# Nanobody variants against dephospho-CoA kinase

The target is dephospho-CoA kinase from Rhodopseudomonas palustris.

Target sequence: MRILGLTGSIGMGKSTTARLFAEAGVPVYDADATVHQIYEGEAAPAVETAFPGTTVNGKVDRALLSARVLHDAAAMQRLEAIVHPMLRAHHQQFLADAEKSGAPVAVVDVPLLYETGGDARVDAVVVVTTSHQVQRARILARQGMTDEKLDALLARQLPDAEKRQRADFVVDTSNGLEPVRAQIREILAATAKMPQRRA

Starting nanobody: QVQLQESGGGLVQAGGSLRLSCAASGFTSGFIYSGWYRQAPGKEREFVAWIAISGITRYADSVKGRFTISRDNAKNTVYLQMNSLKPEDTAVYYCARLLRFLGEYYDYWGQGTQVTVSS

This is the structural model for those sequences.
């Protein structure tokens, strides 16, 4: 089974591209969705025990939890010890299920793939891109977004041009869903011919 | 307590060099970026340089070729070597770290250190 890392700057259409991979029958791991799922249930009892008053209605309240831990290294370590094993188990289970199903390809959608060195753990990287103008239009349409906030967010990411230079594949989301589907089909065909990087 | 502490600022003549240091204490794993921003009087804070946990570096165009960011993981310290300084580099320099923790992003800032470049 080949593992594709999916990445892209804010507003490039990464979540749409991930959904279209899933619609093509490709198993997709969404790291942020997994964190949300864990806080919605599995982690809540242990988190409340370790940090009383940080859950509401049986769910972790991220703002209350962050306020308790972000400026206390020992508290952060305690929380990581609770949550990281759960996150690792979910990721391992995803890969095991995808392999068992006979899937030739799986996608991992993890934040800051290049910045964290996560590209070394995948067989190929797919970068999702669009024009600067389309990107800004998409982001500025979001509630509460300003030019200043967007510039601050973009400063926190590896520039799109540098991501594309490092990528094995590029998906352009500028021209609607069907061109993206066509690019996904081409990527899947090309990936079937690739050697495993870690084999 | 989580803290970033800058040092190495001061007064220097144009063409000179300074090395800024940022020591981090009370931090665990999870930092994606460590870097430097600056703010001149009457101007907005602007990006200078950062280094990612992967070792990837990025520089503002105005400092490329003159400034070098580096780190010492054993000391939990990030450095900014500033060469060929210009009066335009005069600013308060802030150390910053970007933490991604439990699906959220958090900025940590130092108090700033003054750099003054005289003609």
């Amino acid at each position: 089974m080949r593992i594709l890392g999916l990445t892209g700057s804010i507003g490039m259409g990464k979540s749409t591209t991930a959904r279209l991979f899933a619609e093509a029958g490709v198993p997709v791991y969404d790291a942020d969705a997994t964190v949300h799922q864990i806080y919605e249930g599995e982690a809540a009892p242990a988190v409340e025990t370790a940090f009383p008053g940080t859950t509401v209605n049986g769910k972790v309240d991220r703002a209350l939890l962050s306020a308790r831990v972000l400026h206390d290294a020992a508290a952060m370590q305690r929380l990581e010890a609770i949550v990281h094993p759960m996150l690792r188990a979910h990721h391992q289970q995803f890969l095991a299920d995808a392999e068992k199903s006979g899937a030739p390809v799986a996608v991992v959608d993890v934040p800051l793939l290049y910045e964290t060195g996560g590209d070394a753990r995948v067989d190929a990287v797919v970068v999702v891109t669009t024009s600067h103008q389309v990107q800004r239009a998409r982001i500025l349409a979001r509630q509460g977004m300003t030019d200043e906030k967007l510039d601050a967010l973009l400063a926190r990411q590896l520039p799109d041009a540098e991501k594309r230079q490092r990528a094995d594949f590029v998906v352009d989301t500028s021209n609607g869903l069907e061109p993206v589907r066509a690019q996904i089909r081409e990527i899947l065909a090309a990936t079937a011919k690739m050697p495993q990087r870690r084999a | 307590q989580v803290q970033l502490q800058e040092s190495g600022g001061g007064l220097v003549q144009a063409g000179g060099s300074l090395r800024l240091s940022c020591a981090a204490s009370g931090f665990t794993s999870g930092f994606i970026y460590s870097g430097w921003y600056r703010q001149a009087p009457g101007k907005e804070r602007e990006f200078v340089a950062w280094i990612a946990i992967s070792g990837i570096t990025r520089y503002a165009d105005s400092v490329k070729g003159r400034f070098t960011i580096s780190r010492d993981n054993a000391k939990n310290t990030v450095y900014l070597q500033m060469n060929s300084l210009k009066p335009e580099d005069t600013a308060v320099y802030y150390c910053a770290r970007l933490l991604r923790f439990l699906g959220e992003y958090y900025d940590y800032w130092g108090q700033g250190t003054q750099v003054t470049v005289s003609s």

All structures and effects on binding described here are predicted by computation, and none has been measured at the bench.

## CDR1, CDR2 and the CDR3 tyrosines

Round 1 makes the swap Y33R in the nanobody's CDR1 (numbering is sequential along each chain). It ranks about level with the starting design, which stays the parent, meaning the best design so far. Like the tyrosine, the arginine rests against target R156. It adds a hydrogen bond to the backbone of target A155, but binder W50 loses its own bond there, so the two effects may cancel.

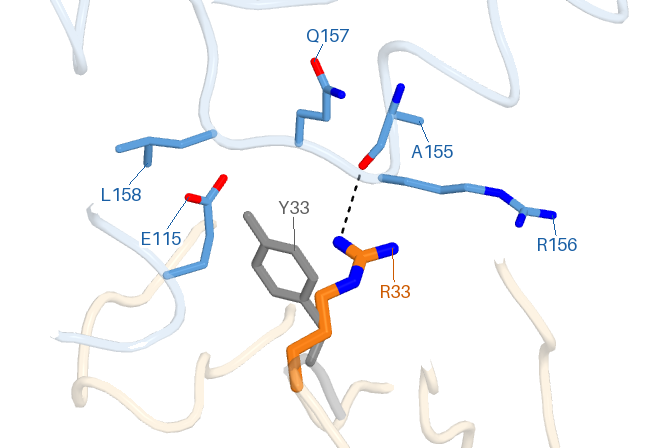
Y33R beside target A155, R156 and Q157, with the old side chain in gray, the new one in orange and target residues in blue. Each close-up shows one of several predicted models, with close polar atoms joined by dashes; only those that persist from model to model count as bonds in the text.

Round 2 tries Y105F in CDR3, which is probably a poorer predicted binder and is not kept. Either ring lies against target L112, so the local packing does not explain the difference. Farther away, binder R58 loses its hydrogen bond to the backbone of target A155, which may contribute.

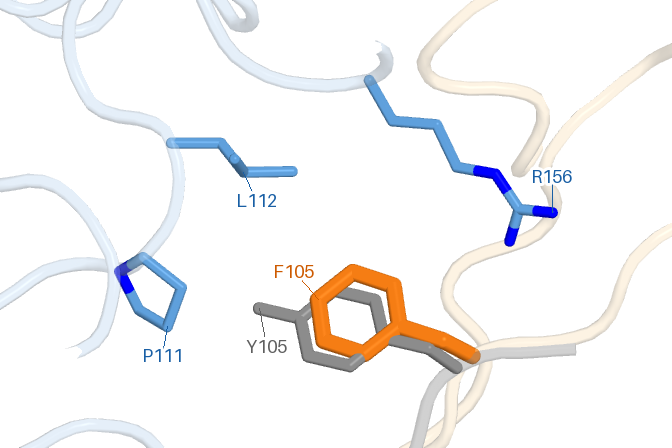
Y105F with target P111, L112 and R156.

In round 3, I32R+Y33H leaves predicted binding essentially unchanged, and the parent stands. Binder R32 touches target L112 as the isoleucine does. Binder H33 stays against target R156, hydrogen-bonds to its backbone and also reaches target E115. These CDR1 positions appear to accept polar side chains with no net benefit.

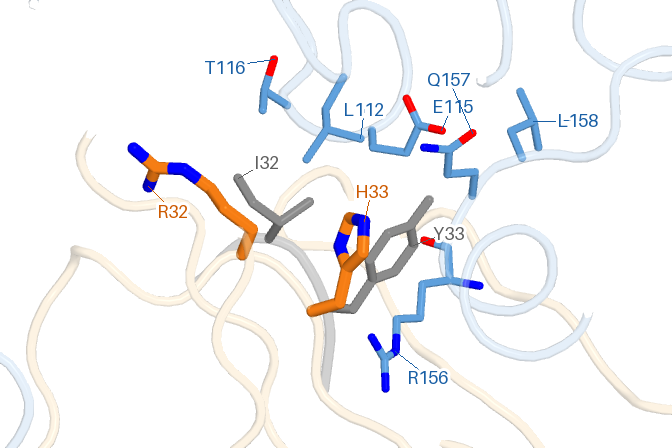
I32R+Y33H among target L112, E115, T116 and R156.

Round 4 combines R58Y+Y106S, a pair that is predicted to weaken binding and is dropped. In CDR2, Y58 still meets target P159 but lacks the arginine's hydrogen bond to the target A155 backbone. In CDR3, the short S106 has no stable partner, whereas the tyrosine covers target S66 and L70 and hydrogen-bonds to S66. The salt bridge from binder R100 to target D32 also disappears. Either swap could be responsible.

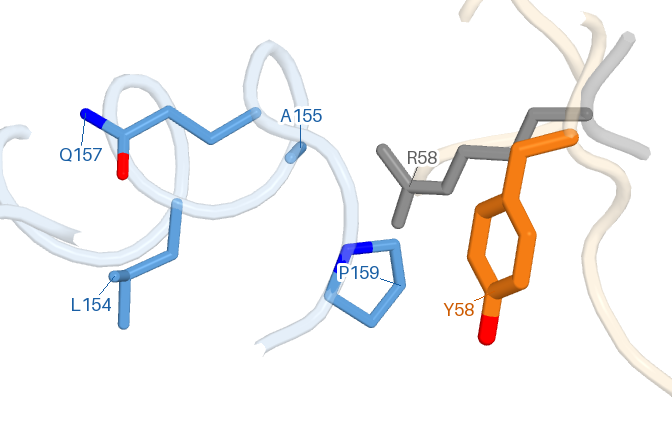
R58Y next to target L154, A155, Q157 and P159.

## The CDR3 loop

Round 5 introduces L98Q+G103T and ranks better, making this variant the parent. Binder position 98 only grazes target R156, whether leucine or glutamine. At 103, glycine makes glancing contact, while threonine settles against target D32, V35 and H36 and hydrogen-bonds to H36. A small side chain with both a methyl and a hydroxyl plausibly suits this partly polar patch, although the round does not separate the two swaps.

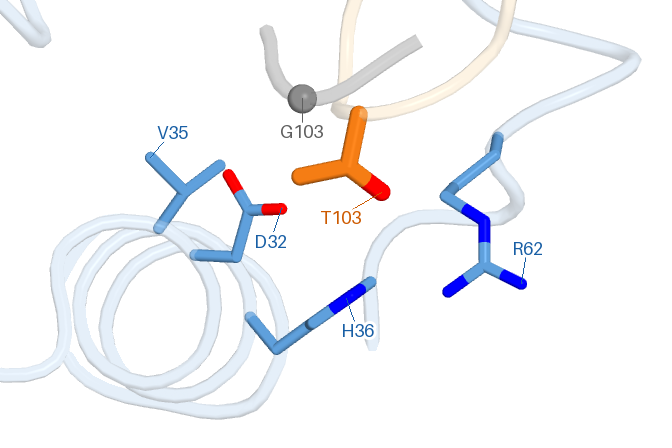
G103T with target D32, V35, H36 and R62.

E104L, in round 6, is expected to reduce affinity, so the glutamate stays. In this parent it only brushes target R62, and leucine makes fuller contact. However, the swap removes a negative charge near that arginine, and binder F101 loses contact with target L65 and S66. These costs may outweigh the added packing.

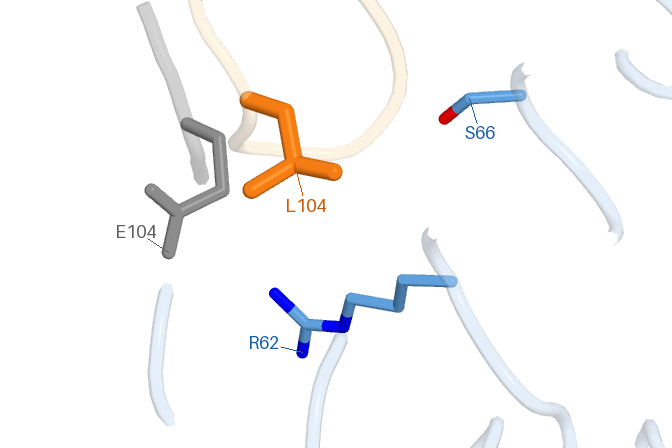
E104L near target R62 and S66.

Round 7 tests R100Y, which is predicted to impair binding and is set aside. Both side chains lean on target P111, but the arginine's salt bridge with target D32 gives way to a hydrogen bond from a neutral hydroxyl. Binder T103 also loses its bond to target H36. The acidic D32 seems to prefer a positive partner.

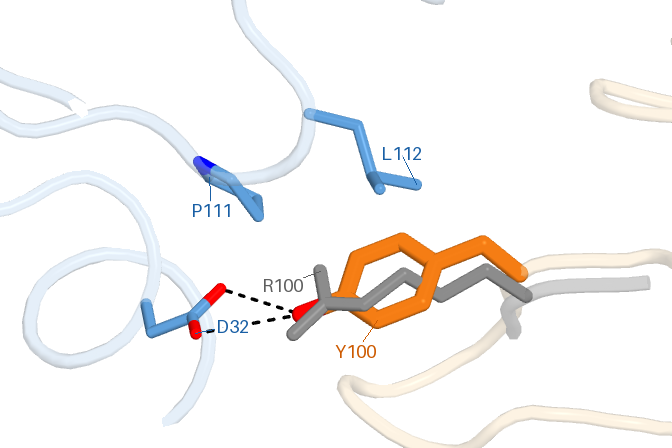
R100Y alongside target D32, P111 and L112.

With Y105P, round 8 yields a better predicted binder and a new parent. Proline gives up the tyrosine's contact with target L112 and makes no lasting one of its own. Elsewhere, binder framework residue Y37 gains packing and a hydrogen bond with target R156, and binder I32 reaches target T116. Because proline restricts the backbone, it may favor a loop shape that seats these residues better, an effect the phenylalanine of round 2 would not offer.

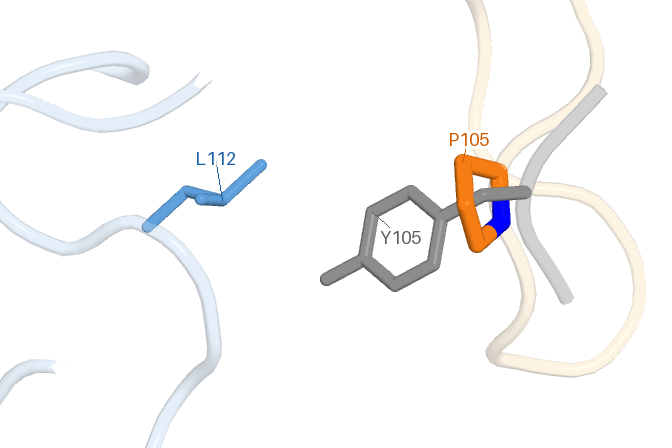
Y105P and target L112.

## The flanking aromatics and CDR2

Round 9 makes Y33F+Y106F, which ranks slightly better, and both swaps carry forward. Binder F33 remains against target E115 and R156 and adds L112, while losing a hydrogen bond to the R156 backbone. Binder F106 remains against target L70 and H71 without the tyrosine's bond to H71. The hydroxyls look dispensable when the rings stay, though the small gain cannot be assigned to either site.

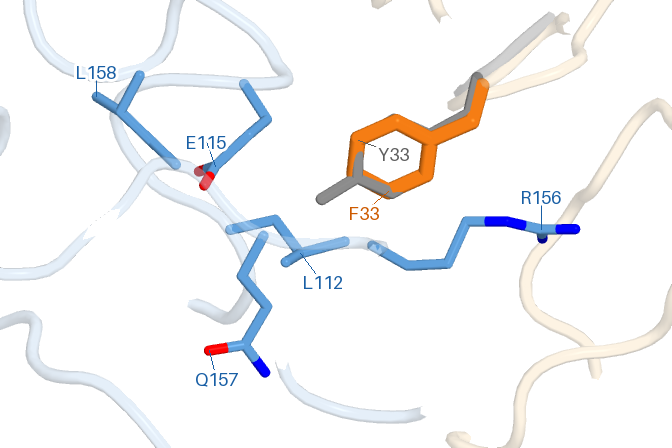
Y33F among target L112, E115, R156 and L158.

The round 10 swap, I56L, is predicted to strengthen binding slightly and joins the parent. Both isomers sit against target Y114 and L158. Leucine branches farther from the backbone and may fit this hydrophobic patch a little better, but the unchanged partners offer no clear explanation.

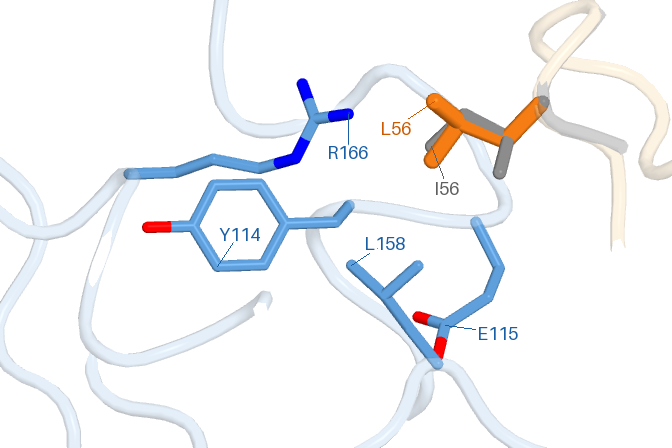
I56L with target Y114, E115, L158 and R166.

Round 11 pairs I53Q+L56K and ranks far worse, leaving the parent in place. Binder Q53 still touches target T116 and adds a main-chain hydrogen bond with target E115. Binder K56 forms a salt bridge with target E162, but it loses target Y114 and brings a positive charge close to target R166. Binder Y37 also parts from target R156. Repulsion and lost hydrophobic contact at 56 are plausible causes, although I53Q may share the blame.

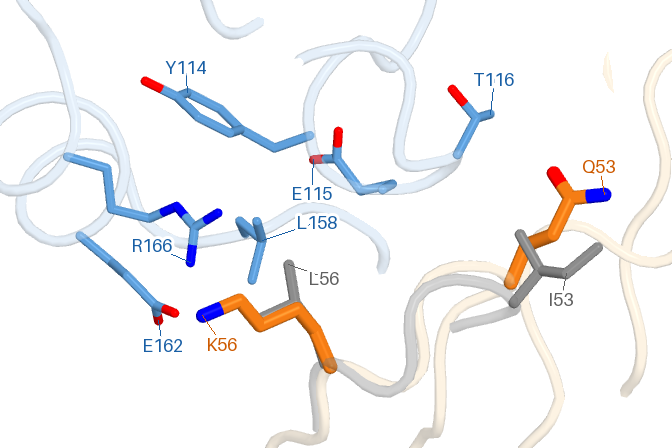
I53Q+L56K near target Y114, T116, L158, E162 and R166.

## The CDR3 tip

In round 12, T103Y is expected to reduce affinity sharply and is discarded. The tyrosine keeps contact with target V35 and extends to A31 and P111, but loses the threonine's contacts with target D32 and H36, including the hydrogen bond. The ring is probably too large to sit where threonine does.

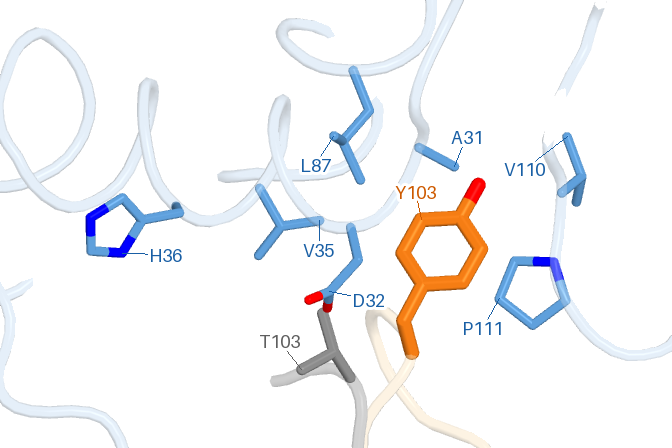
T103Y among target A31, D32, V35, H36 and P111.

Round 13 applies R100Y+T103G, giving a much poorer predicted binder, and neither swap is retained. Binder Y100 now lies on target L112, without the arginine's salt bridge to target D32 or its contact with P111. Binder G103 merely skims target V35. Both positions thus let go of the patch around target D32, in line with rounds 5 and 7.

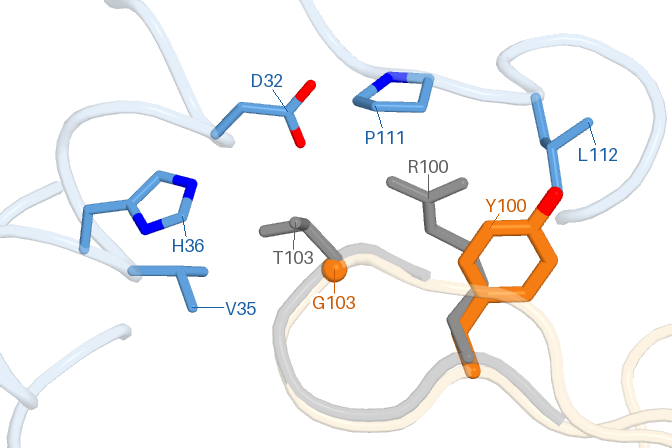
R100Y+T103G with target D32, V35, H36, P111 and L112.

F101Y, in round 14, is predicted to weaken binding, so the phenylalanine stays. Either ring nestles among target L65, S66, V69, L70, M76 and L79, and tyrosine adds hydrogen bonds to the side chain and backbone of S66. Burying a hydroxyl in this largely hydrophobic pocket may cost more than those bonds return. In CDR2, W50 also loses contact with target L158, and R58 its bond to the target A155 backbone.

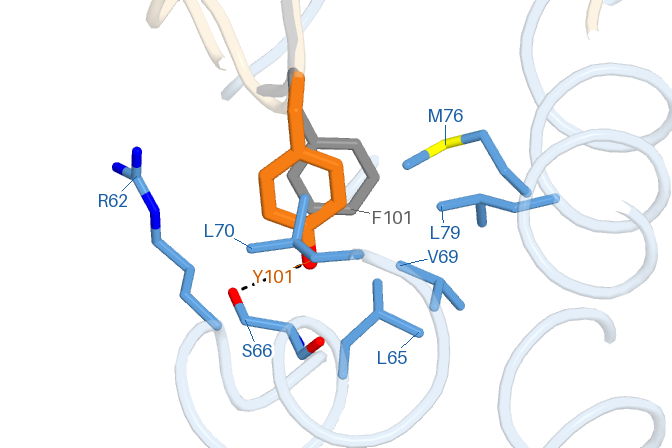
F101Y surrounded by target L65, S66, V69, L70, M76 and L79.

## The whole interface

The best design overall is the parent from round 10. It carries Y33F+I56L+L98Q+G103T+Y105P+Y106F and ranks far better than the start, with a confidently modelled interface.

Final nanobody: QVQLQESGGGLVQAGGSLRLSCAASGFTSGFIFSGWYRQAPGKEREFVAWIAISGLTRYADSVKGRFTISRDNAKNTVYLQMNSLKPEDTAVYYCARQLRFLTEPFDYWGQGTQVTVSS

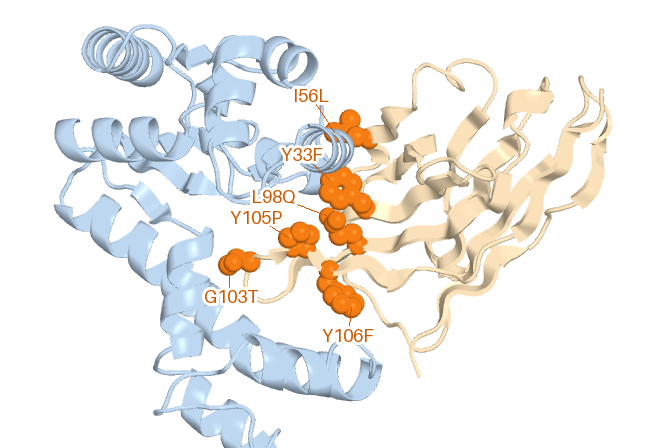
The final complex, with the target in pale blue, the nanobody in pale orange and the side chains that differ from the start as orange spheres.

In CDR3, the predictions favor arginine at 100 to pair with target D32, phenylalanine at 101 for the hydrophobic pocket around target V69 and M76, and a compact threonine at 103 to bond with target H36. They prefer glutamate to leucine at 104, near target R62, and proline to an aromatic ring at 105. Position 106 appears to suit a ring against target L70 and H71, with no need for a hydroxyl.

Outside CDR3, they favor an aliphatic residue at binder position 56 against target Y114 and L158, with leucine just ahead of isoleucine. Binder positions 32 and 33 look more tolerant. Binder W50, S54 and R58 hydrogen-bond to the target backbone, while binder Y37 and D107 engage target R156, though none of these is varied on its own.

The predictions argue against removing the charges at binder positions 100 and 104, adding a hydroxyl at 101 or placing a bulky ring at 103. Evidence from paired swaps also cautions against lysine at 56, tyrosine at 58, glycine at 103 and serine at 106. On this surface, an extra hydrogen bond or salt bridge does not ensure better predicted binding, because the side chain's size, charge and polarity must also suit its neighbors.